# Shaping a minibinder against an acyl carrier protein

The starting design is a 93-residue helical minibinder that rests its second and third helices against an acyl carrier protein from Pseudobdellovibrionaceae.

Target sequence: MNQYSTQVVDIVNNILHEKFEVPKDALVPTANLKEDLQLDSLDFVDMFILLEQETGKNPQNVDFMKIKNLGDIYQLVSELTVQETVN

Starting binder: SDDEIDEKLDEIYDLVKKFKFKSKEIKKLLLEVIETIKKAKGKRKKRRRQIKLLKKFIRYLKRYLKKKKDKGNDDYDDDIAFLDELEEAVAGL

In silico complex, binder last:
């Protein structure tokens, strides 16, 4: 059920709530980023740049066409944060 | 002026539309971003912020594609060269 660490979920949810004004009760893994959370293409761009700034890494496993739901963002952040600790 | 910015955005849009990106999703996203900036005509402060994001995004995409090249995927060399050209074109905004 919960396949993402609490730390990853909190990081992403805080960004979406604080920077993009997404209500906390809308932050479920199945939420569609465009339809349910009402994020546009510039919001995606801003989020990708912010994630690179926060992690120091440009994500390489990202298929931009496959990022549709909040769970996809959780997966992206999980991959970025795991790489830092394993090294 | 807004009209001069629109003319430059139209030129930039046409450059992106005519270029045959290897990454179709990068092309689509760039076109959507440019369209969003055009829709903000008349909101000078918001449009200025959006143009800054476009410039940052072009640099982000170059880093993204260069890391793919470093992993032995040279298929994106033309896309990277075009993004260099695009970065110069948007610098005048």
């Amino acid at each position: 059920m919960n396949q993402y660490s609490t730390q990853v979920v909190d990081i992403v949810n805080n960004i979406l709530h604080e920077k993009f004004e997404v209500p906390k009760d809308a932050l479920v893994p199945t939420a569609n980023l465009k339809e349910d959370l009402q994020l546009d293409s510039l919001d995606f761009v801003d989020m990708f740049i912010l994630l690179e700034q926060e992690t120091g890494k440009n994500p390489q496993n990202v298929d931009f066409m496959k990022i549709k739901n909040l769970g996809d963002i959780y997966q992206l952040v999980s991959e970025l944060t795991v790489q830092e600790t394993v090294n | 002026s807004d009209d001069e910015i629109d003319e430059k955005l139209d030129e930039i849009y046409d450059l992106v539309k005519k270029f045959k990106f290897k990454s179709k999703e990068i092309k689509k996203l760039l076109l959507e971003v440019i369209e969003t900036i055009k829709k903000a005509k008349g909101k000078r402060k918001k449009r200025r912020r959006q143009i800054k994001l476009l410039k940052k995004f072009i640099r982000y995409l170059k880093r993204y594609l260069k890391k793919k090249k470093d992993k032995g995927n040279d298929d994106y060399d033309d896309d990277i060269a075009f993004l260099d050209e695009l970065e110069e074109a948007v610098a005048g905004l």

All structures here are computed, and each reported change in binding reflects how a structure prediction model rates that variant's interface, with nothing measured.

The binder's helix 2 runs from the target's Phe64 and Met65 to its Ser41 and Leu42. Helix 3 follows the target helix bearing Leu42, Val45, Phe48, Ile49 and Glu52, then reaches the loop from Asn58 to Val62. Each mutant changes the binder and is compared with the baseline, the best design up to that point.

## The contact face of helices 2 and 3

What does K56I do, given that Lys56 only grazes the target's Ile49? Predicted affinity is about the same, and the baseline stays. Ile56 meets the target's Val45 and the pose shifts: the binder's Arg49 gains a salt bridge to the target's Asp46, while its Glu32 loses a hydrogen bond to Ser41. The gains and losses may cancel.

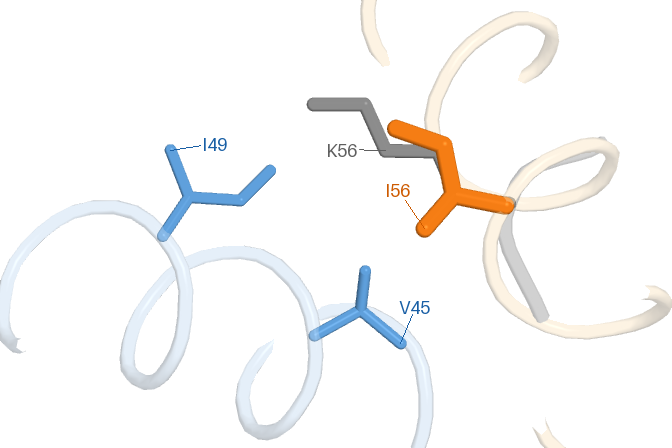
K56I near the target's Val45 and Ile49, with the old binder laid onto the new pose, the old side chain gray, the new one orange and target residues blue. These views use one predicted model apiece and draw its polar contacts as dashes; the discussion ignores those that don't recur across predictions.

Glu25 lies against the target's Phe64 and Met65, close to the like charge of Asp63. How does E25L fare? It is predicted to be very damaging, and the model cannot place the binder with confidence. Leucine removes the charge clash, but this edge of the site may be ill suited to a bulky nonpolar side chain.

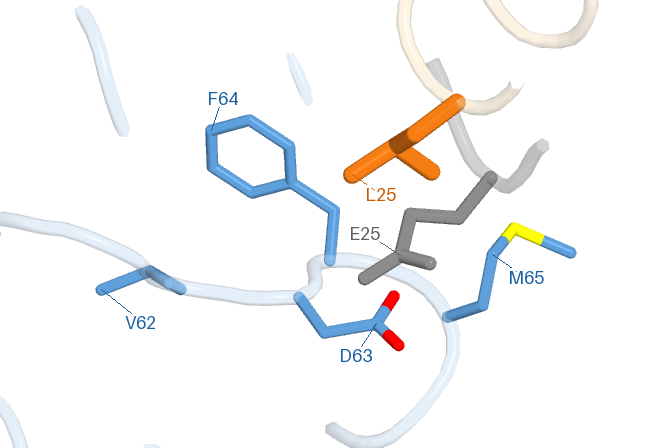
E25L beside the target's Asp63, Phe64 and Met65.

What happens with E32L and L53A together? Glu32 hydrogen-bonds to the target's Ser41, and Leu53 rests on its Leu42 and Asp46. This mutant is a far poorer predicted binder, with no reliable pose. Losing either the hydrogen bond or the nonpolar bulk could be responsible.

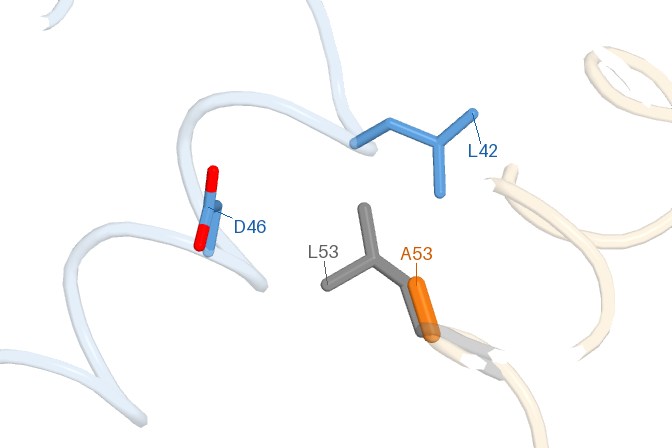
L53A near the target's Leu42 and Asp46, with the mutant laid onto the earlier design's pose.

Ile26 touches the target's Phe64, while Val33 sits against its Ser41 and Leu42. What follows from I26L with V33T? Predicted affinity is lower, and the pose is uncertain. Threonine may bring an unwelcome hydroxyl to a nonpolar contact, or leucine's different branching may fit less well.

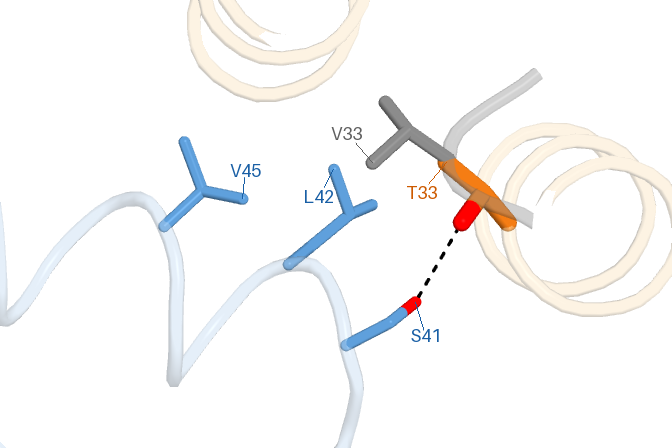
V33T beside the target's Ser41, Leu42 and Val45.

## Helix 3 from Leu42 to the target's loop

How does K17D combine with Y64M? Lys17, in helix 1, has no steady target contact. Tyr64 lies against the target's Asn58, Pro59, Gln60 and Phe64 and hydrogen-bonds to the backbone of Val62. The pair is predicted to be advantageous and becomes the baseline.

Met64 contacts the target's Asn58, Val62 and Phe64, giving up the hydrogen bond. The binder's Ser23 now bonds to the target's Asp63, and its Glu25 reaches Lys66. Flexible methionine may settle into the loop more easily than a rigid ring. Asp17 still makes no steady contact, though an indirect contribution cannot be excluded.

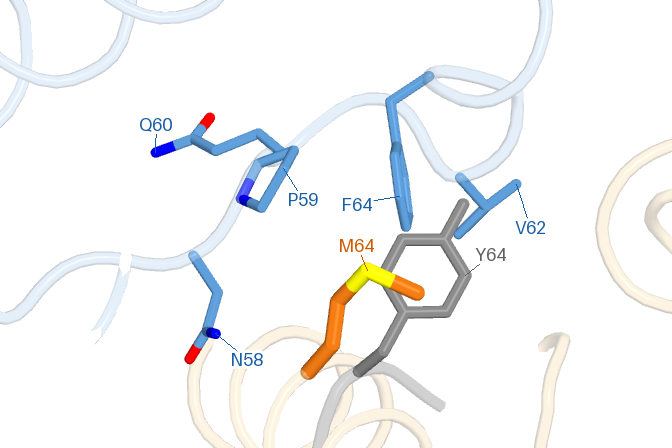
Y64M among the target's Asn58, Pro59, Gln60, Val62 and Phe64.

Tyr60 spans the target's Phe48, Ile49, Glu52 and Phe64. What is the effect of Y60K? The change is predicted to be severely harmful, leaving no trustworthy pose. Lysine could in principle pair with Glu52, but it probably cannot replace a broad ring on this mostly nonpolar patch.

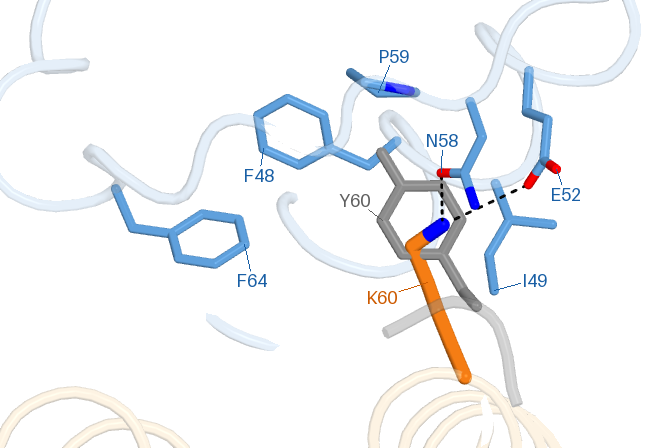
Y60K facing the target's Phe48, Ile49, Glu52 and Phe64.

And what of Y60R at that same patch, combined with L53R, where Leu53 covers the target's Leu42, Val45 and Asp46? Predicted affinity is much lower, and again the binder is not placed reliably. The changes are not separated, but both put charge on nonpolar surface, a cost the nearby acids apparently do not offset.

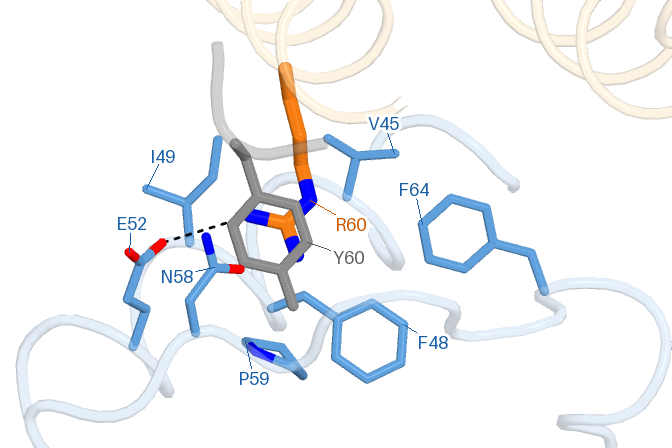
Y60R near the target's Val45, Phe48, Ile49, Glu52 and Phe64.

## Helix 2 and the polar rim

Ile26 now just brushes the target's Val62 and Met65, and Leu29 contacts its Ser41, Val45, Phe48 and Met65. What do I26V and L29I do? They are predicted to be tolerated, without displacing the baseline. Val26 has no steady contact, Ile29 moves to the target's Phe64, and the binder's Thr36 gains a hydrogen bond to Ser41 as its Ser23 lets go of the loop. These trades may roughly balance.

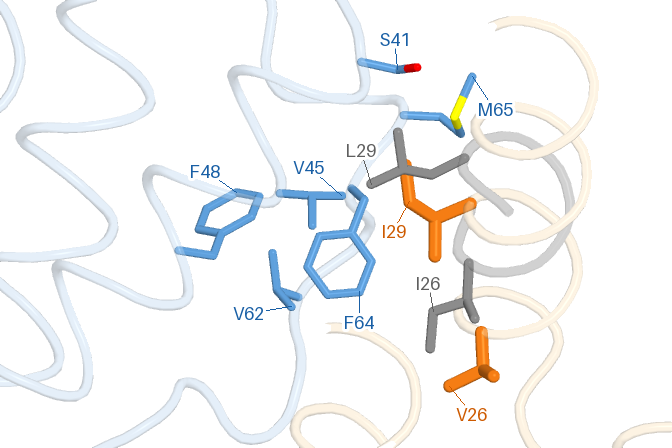
L29I and I26V near the target's Val45, Phe48, Val62, Phe64 and Met65.

How does the binder respond to E25D with R63H? Glu25 touches the target's Lys66, and Arg63 forms a salt bridge with its Glu52. The result is a much poorer predicted binder. Asp25 hydrogen-bonds to the backbone of the target's Phe64 but sits near the like-charged Asp63, while His63 hardly reaches Glu52 or Asn58. Repulsion, the lost salt bridge or both may explain the fall.

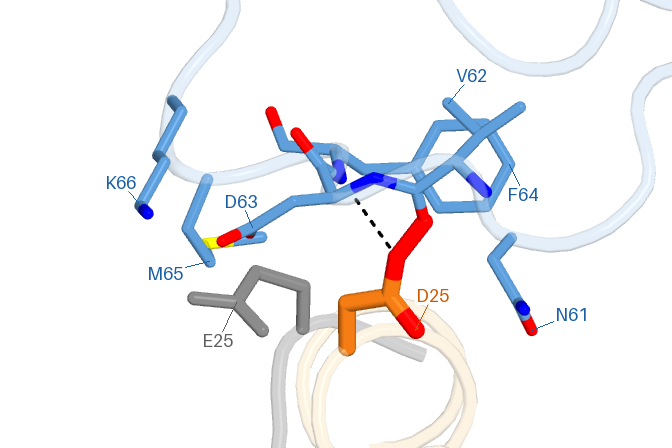
E25D beside the target's Asp63, Phe64, Met65 and Lys66.

What about R63Q, at the same salt bridge, together with K71R, where Lys71 skims the target's Gln60? This pair is predicted to be highly damaging, and no dependable pose emerges. Neutral glutamine cannot form the bridge to Glu52. That loss is shared with the previous mutant and is a plausible cause, although Arg63 is not changed alone in either.

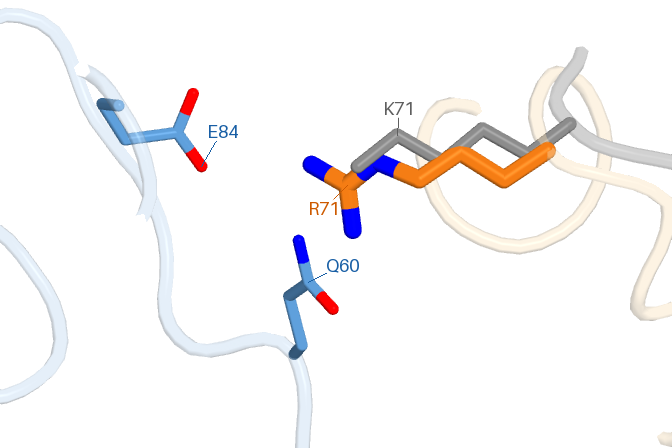
K71R near the target's Gln60 and Glu84, with the mutant laid onto the earlier design's pose.

Ser23, in a binder loop, hydrogen-bonds to the target's Asp63 and the backbone of Val62, and Leu65 lightly touches Val62. Where do S23T and L65F lead? They are predicted to be harmless, and the baseline is unchanged. Thr23 keeps contact with Val62 without the hydrogen bonds, and Phe65 stays marginal. A new salt bridge from the binder's Glu25 to the target's Lys66 may compensate.

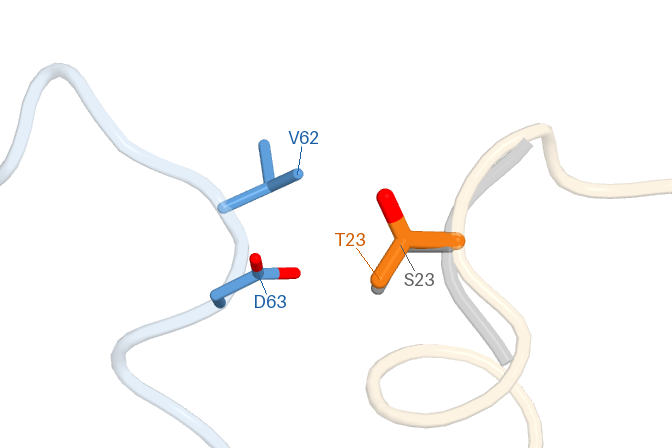
S23T beside the target's Val62 and Asp63.

What comes of E25Q with E32Y? Glu25 contacts the target's Lys66, while Glu32 has a salt bridge to its Lys34 and a hydrogen bond to Ser41. Predicted affinity drops sharply, and the model settles on no convincing pose. Tyrosine forfeits the salt bridge and may crowd Ser41, but the glutamine could also be at fault.

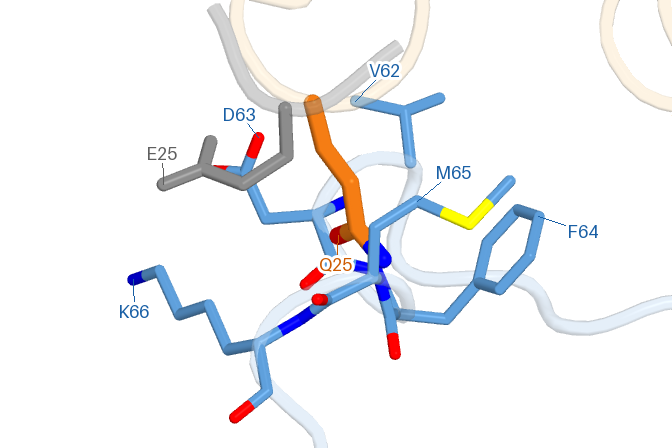
E25Q near the target's Asp63, Phe64 and Lys66, with the mutant laid onto the earlier design's pose.

How does E25S, at that same contact with Lys66, work with T36D, where Thr36 leans on the target's Leu42? This mutant is a far better predicted binder and becomes the baseline.

Ser25 fits against the target's Asp63 and Phe64 and hydrogen-bonds to the Phe64 backbone. Asp36 bonds to both the side chain and backbone of the target's Ser41, despite the like charge of nearby Asp40. The binder's Ile26, Lys28 and Leu29 gain contacts with the target's Phe64, Met65 and Phe44 respectively, while Ser23 loses its hold.

Serine may offer the backbone bond seen with Asp25 without the repulsion, and Asp36 may secure the other end of the helix. Neither change can be credited alone.

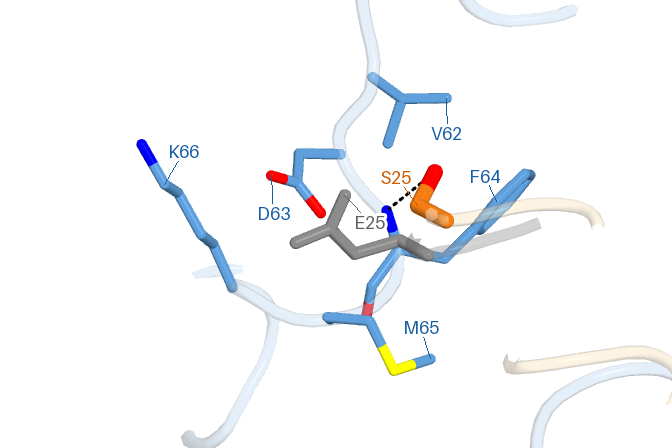
E25S beside the target's Asp63, Phe64, Met65 and Lys66.

## Helix 3 and the neighboring nonpolar contacts

Met64 now touches the target's Asn58, Pro59 and Phe64, and Lys67 rests on its Gln60. What results from M64Y with K67R? The pair is predicted to be very harmful. Tyr64 regains its bond to the target's Val62 backbone and Arg67 bonds to Asn58, so the contacts do not explain the loss. It agrees with a preference for methionine at 64, though Arg67 may contribute.

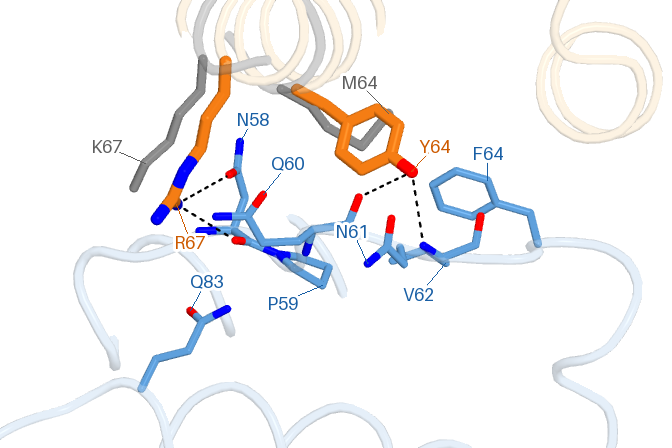
M64Y and K67R along the target's loop from Asn58 to Val62 and its Phe64.

What does L53I do where Leu53 meets the target's Leu42 and Asp46? Predicted affinity is higher, and this mutant becomes the baseline. Ile53 keeps the same partners, while the binder's Val33 gains contact with the target's Val45 and its Tyr60 forms a backbone hydrogen bond with Asn58. Branching nearer the backbone may seat the helices better while preserving the nonpolar bulk that alanine lacks.

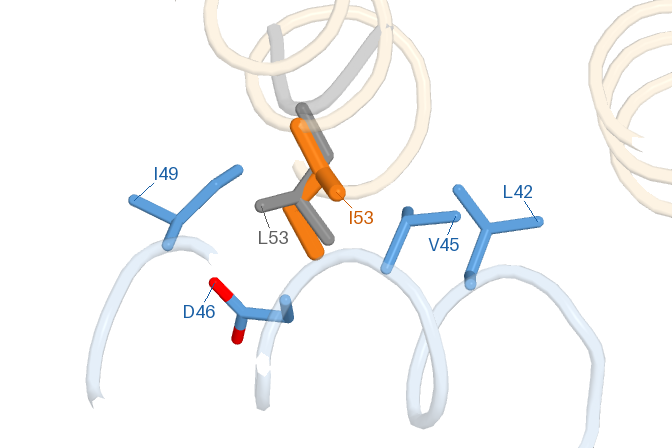
L53I among the target's Leu42, Val45, Asp46 and Ile49.

How does K67N affect the spot where Lys67 lies against the target's Gln60? It is predicted to be tolerated, with no gain over the baseline. Asn67 hydrogen-bonds to the target's Asn58 instead, apparently an even exchange.

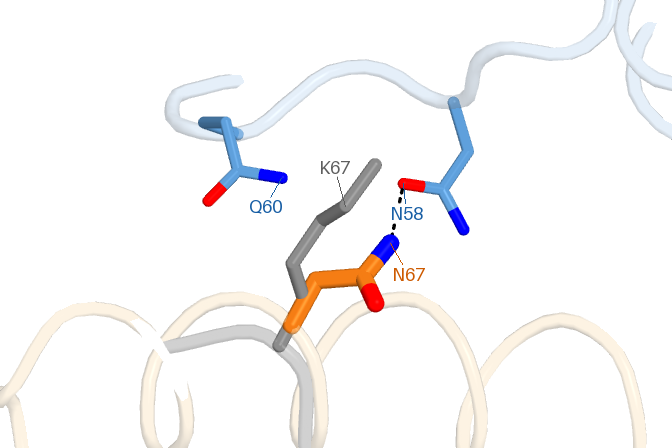
K67N near the target's Asn58 and Gln60.

What if K67N, at that Gln60 contact, is paired with L29I, where Leu29 touches the target's Phe44, Val45 and Phe64? Predicted affinity is essentially unchanged, so the baseline stands. Ile29 keeps those partners and adds the target's Met65, while Asn67 only skims Asn58 and Gln60. Either leucine or isoleucine seems able to cover this nonpolar patch.

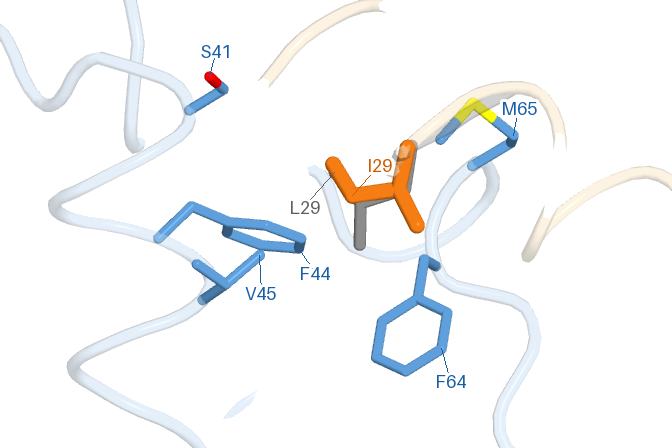
L29I among the target's Phe44, Val45, Phe64 and Met65.

## What this target wants from a binder

The best design carries K17D, E25S, T36D, L53I and Y64M. It is a far better predicted binder than the start, and its interface is modelled with confidence.

Final binder: SDDEIDEKLDEIYDLVDKFKFKSKSIKKLLLEVIEDIKKAKGKRKKRRRQIKILKKFIRYLKRMLKKKKDKGNDDYDDDIAFLDELEEAVAGL

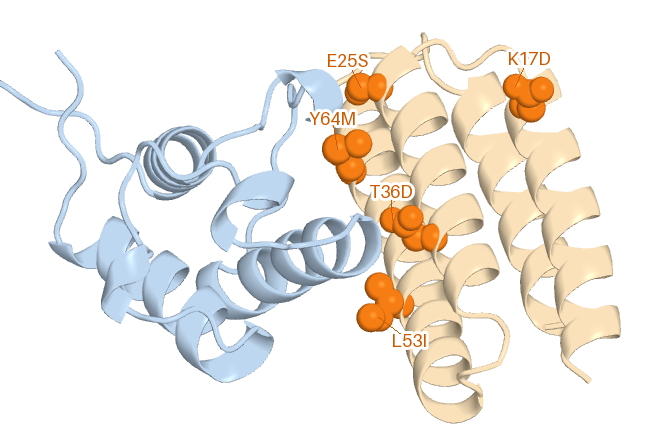
The final complex, with the target pale blue, the binder pale orange and side chains that differ from the start as orange spheres.

The predictions favor a nonpolar center. The binder's Tyr60 covers the target's Phe48 and Ile49, Ile53 meets Leu42, Val33 and Phe57 meet Val45, and leucine or isoleucine at 29 lies on Phe44, Val45 and Phe64. The clearest evidence, from single changes, is for isoleucine over leucine at 53 and tyrosine over lysine at 60.

Around that center, paired changes suggest a small, neutral hydrogen-bonding residue at 25 for the target's Phe64 backbone, aspartate at 36 and glutamate at 32 by its Ser41, arginine at 63 for its Glu52, and flexible methionine at 64 against its loop. Binder positions 23, 56 and 65 accept the changes tried, and 67 accepts asparagine.

The predictions argue against leucine at 25 and positive charge at 60. Less certainly, they disfavor an acid crowding the target's Asp63, alanine or arginine at 53, bulky nonpolar residues at 32 and loss of the Glu52 salt bridge. An added hydrogen bond does not by itself ensure higher predicted affinity.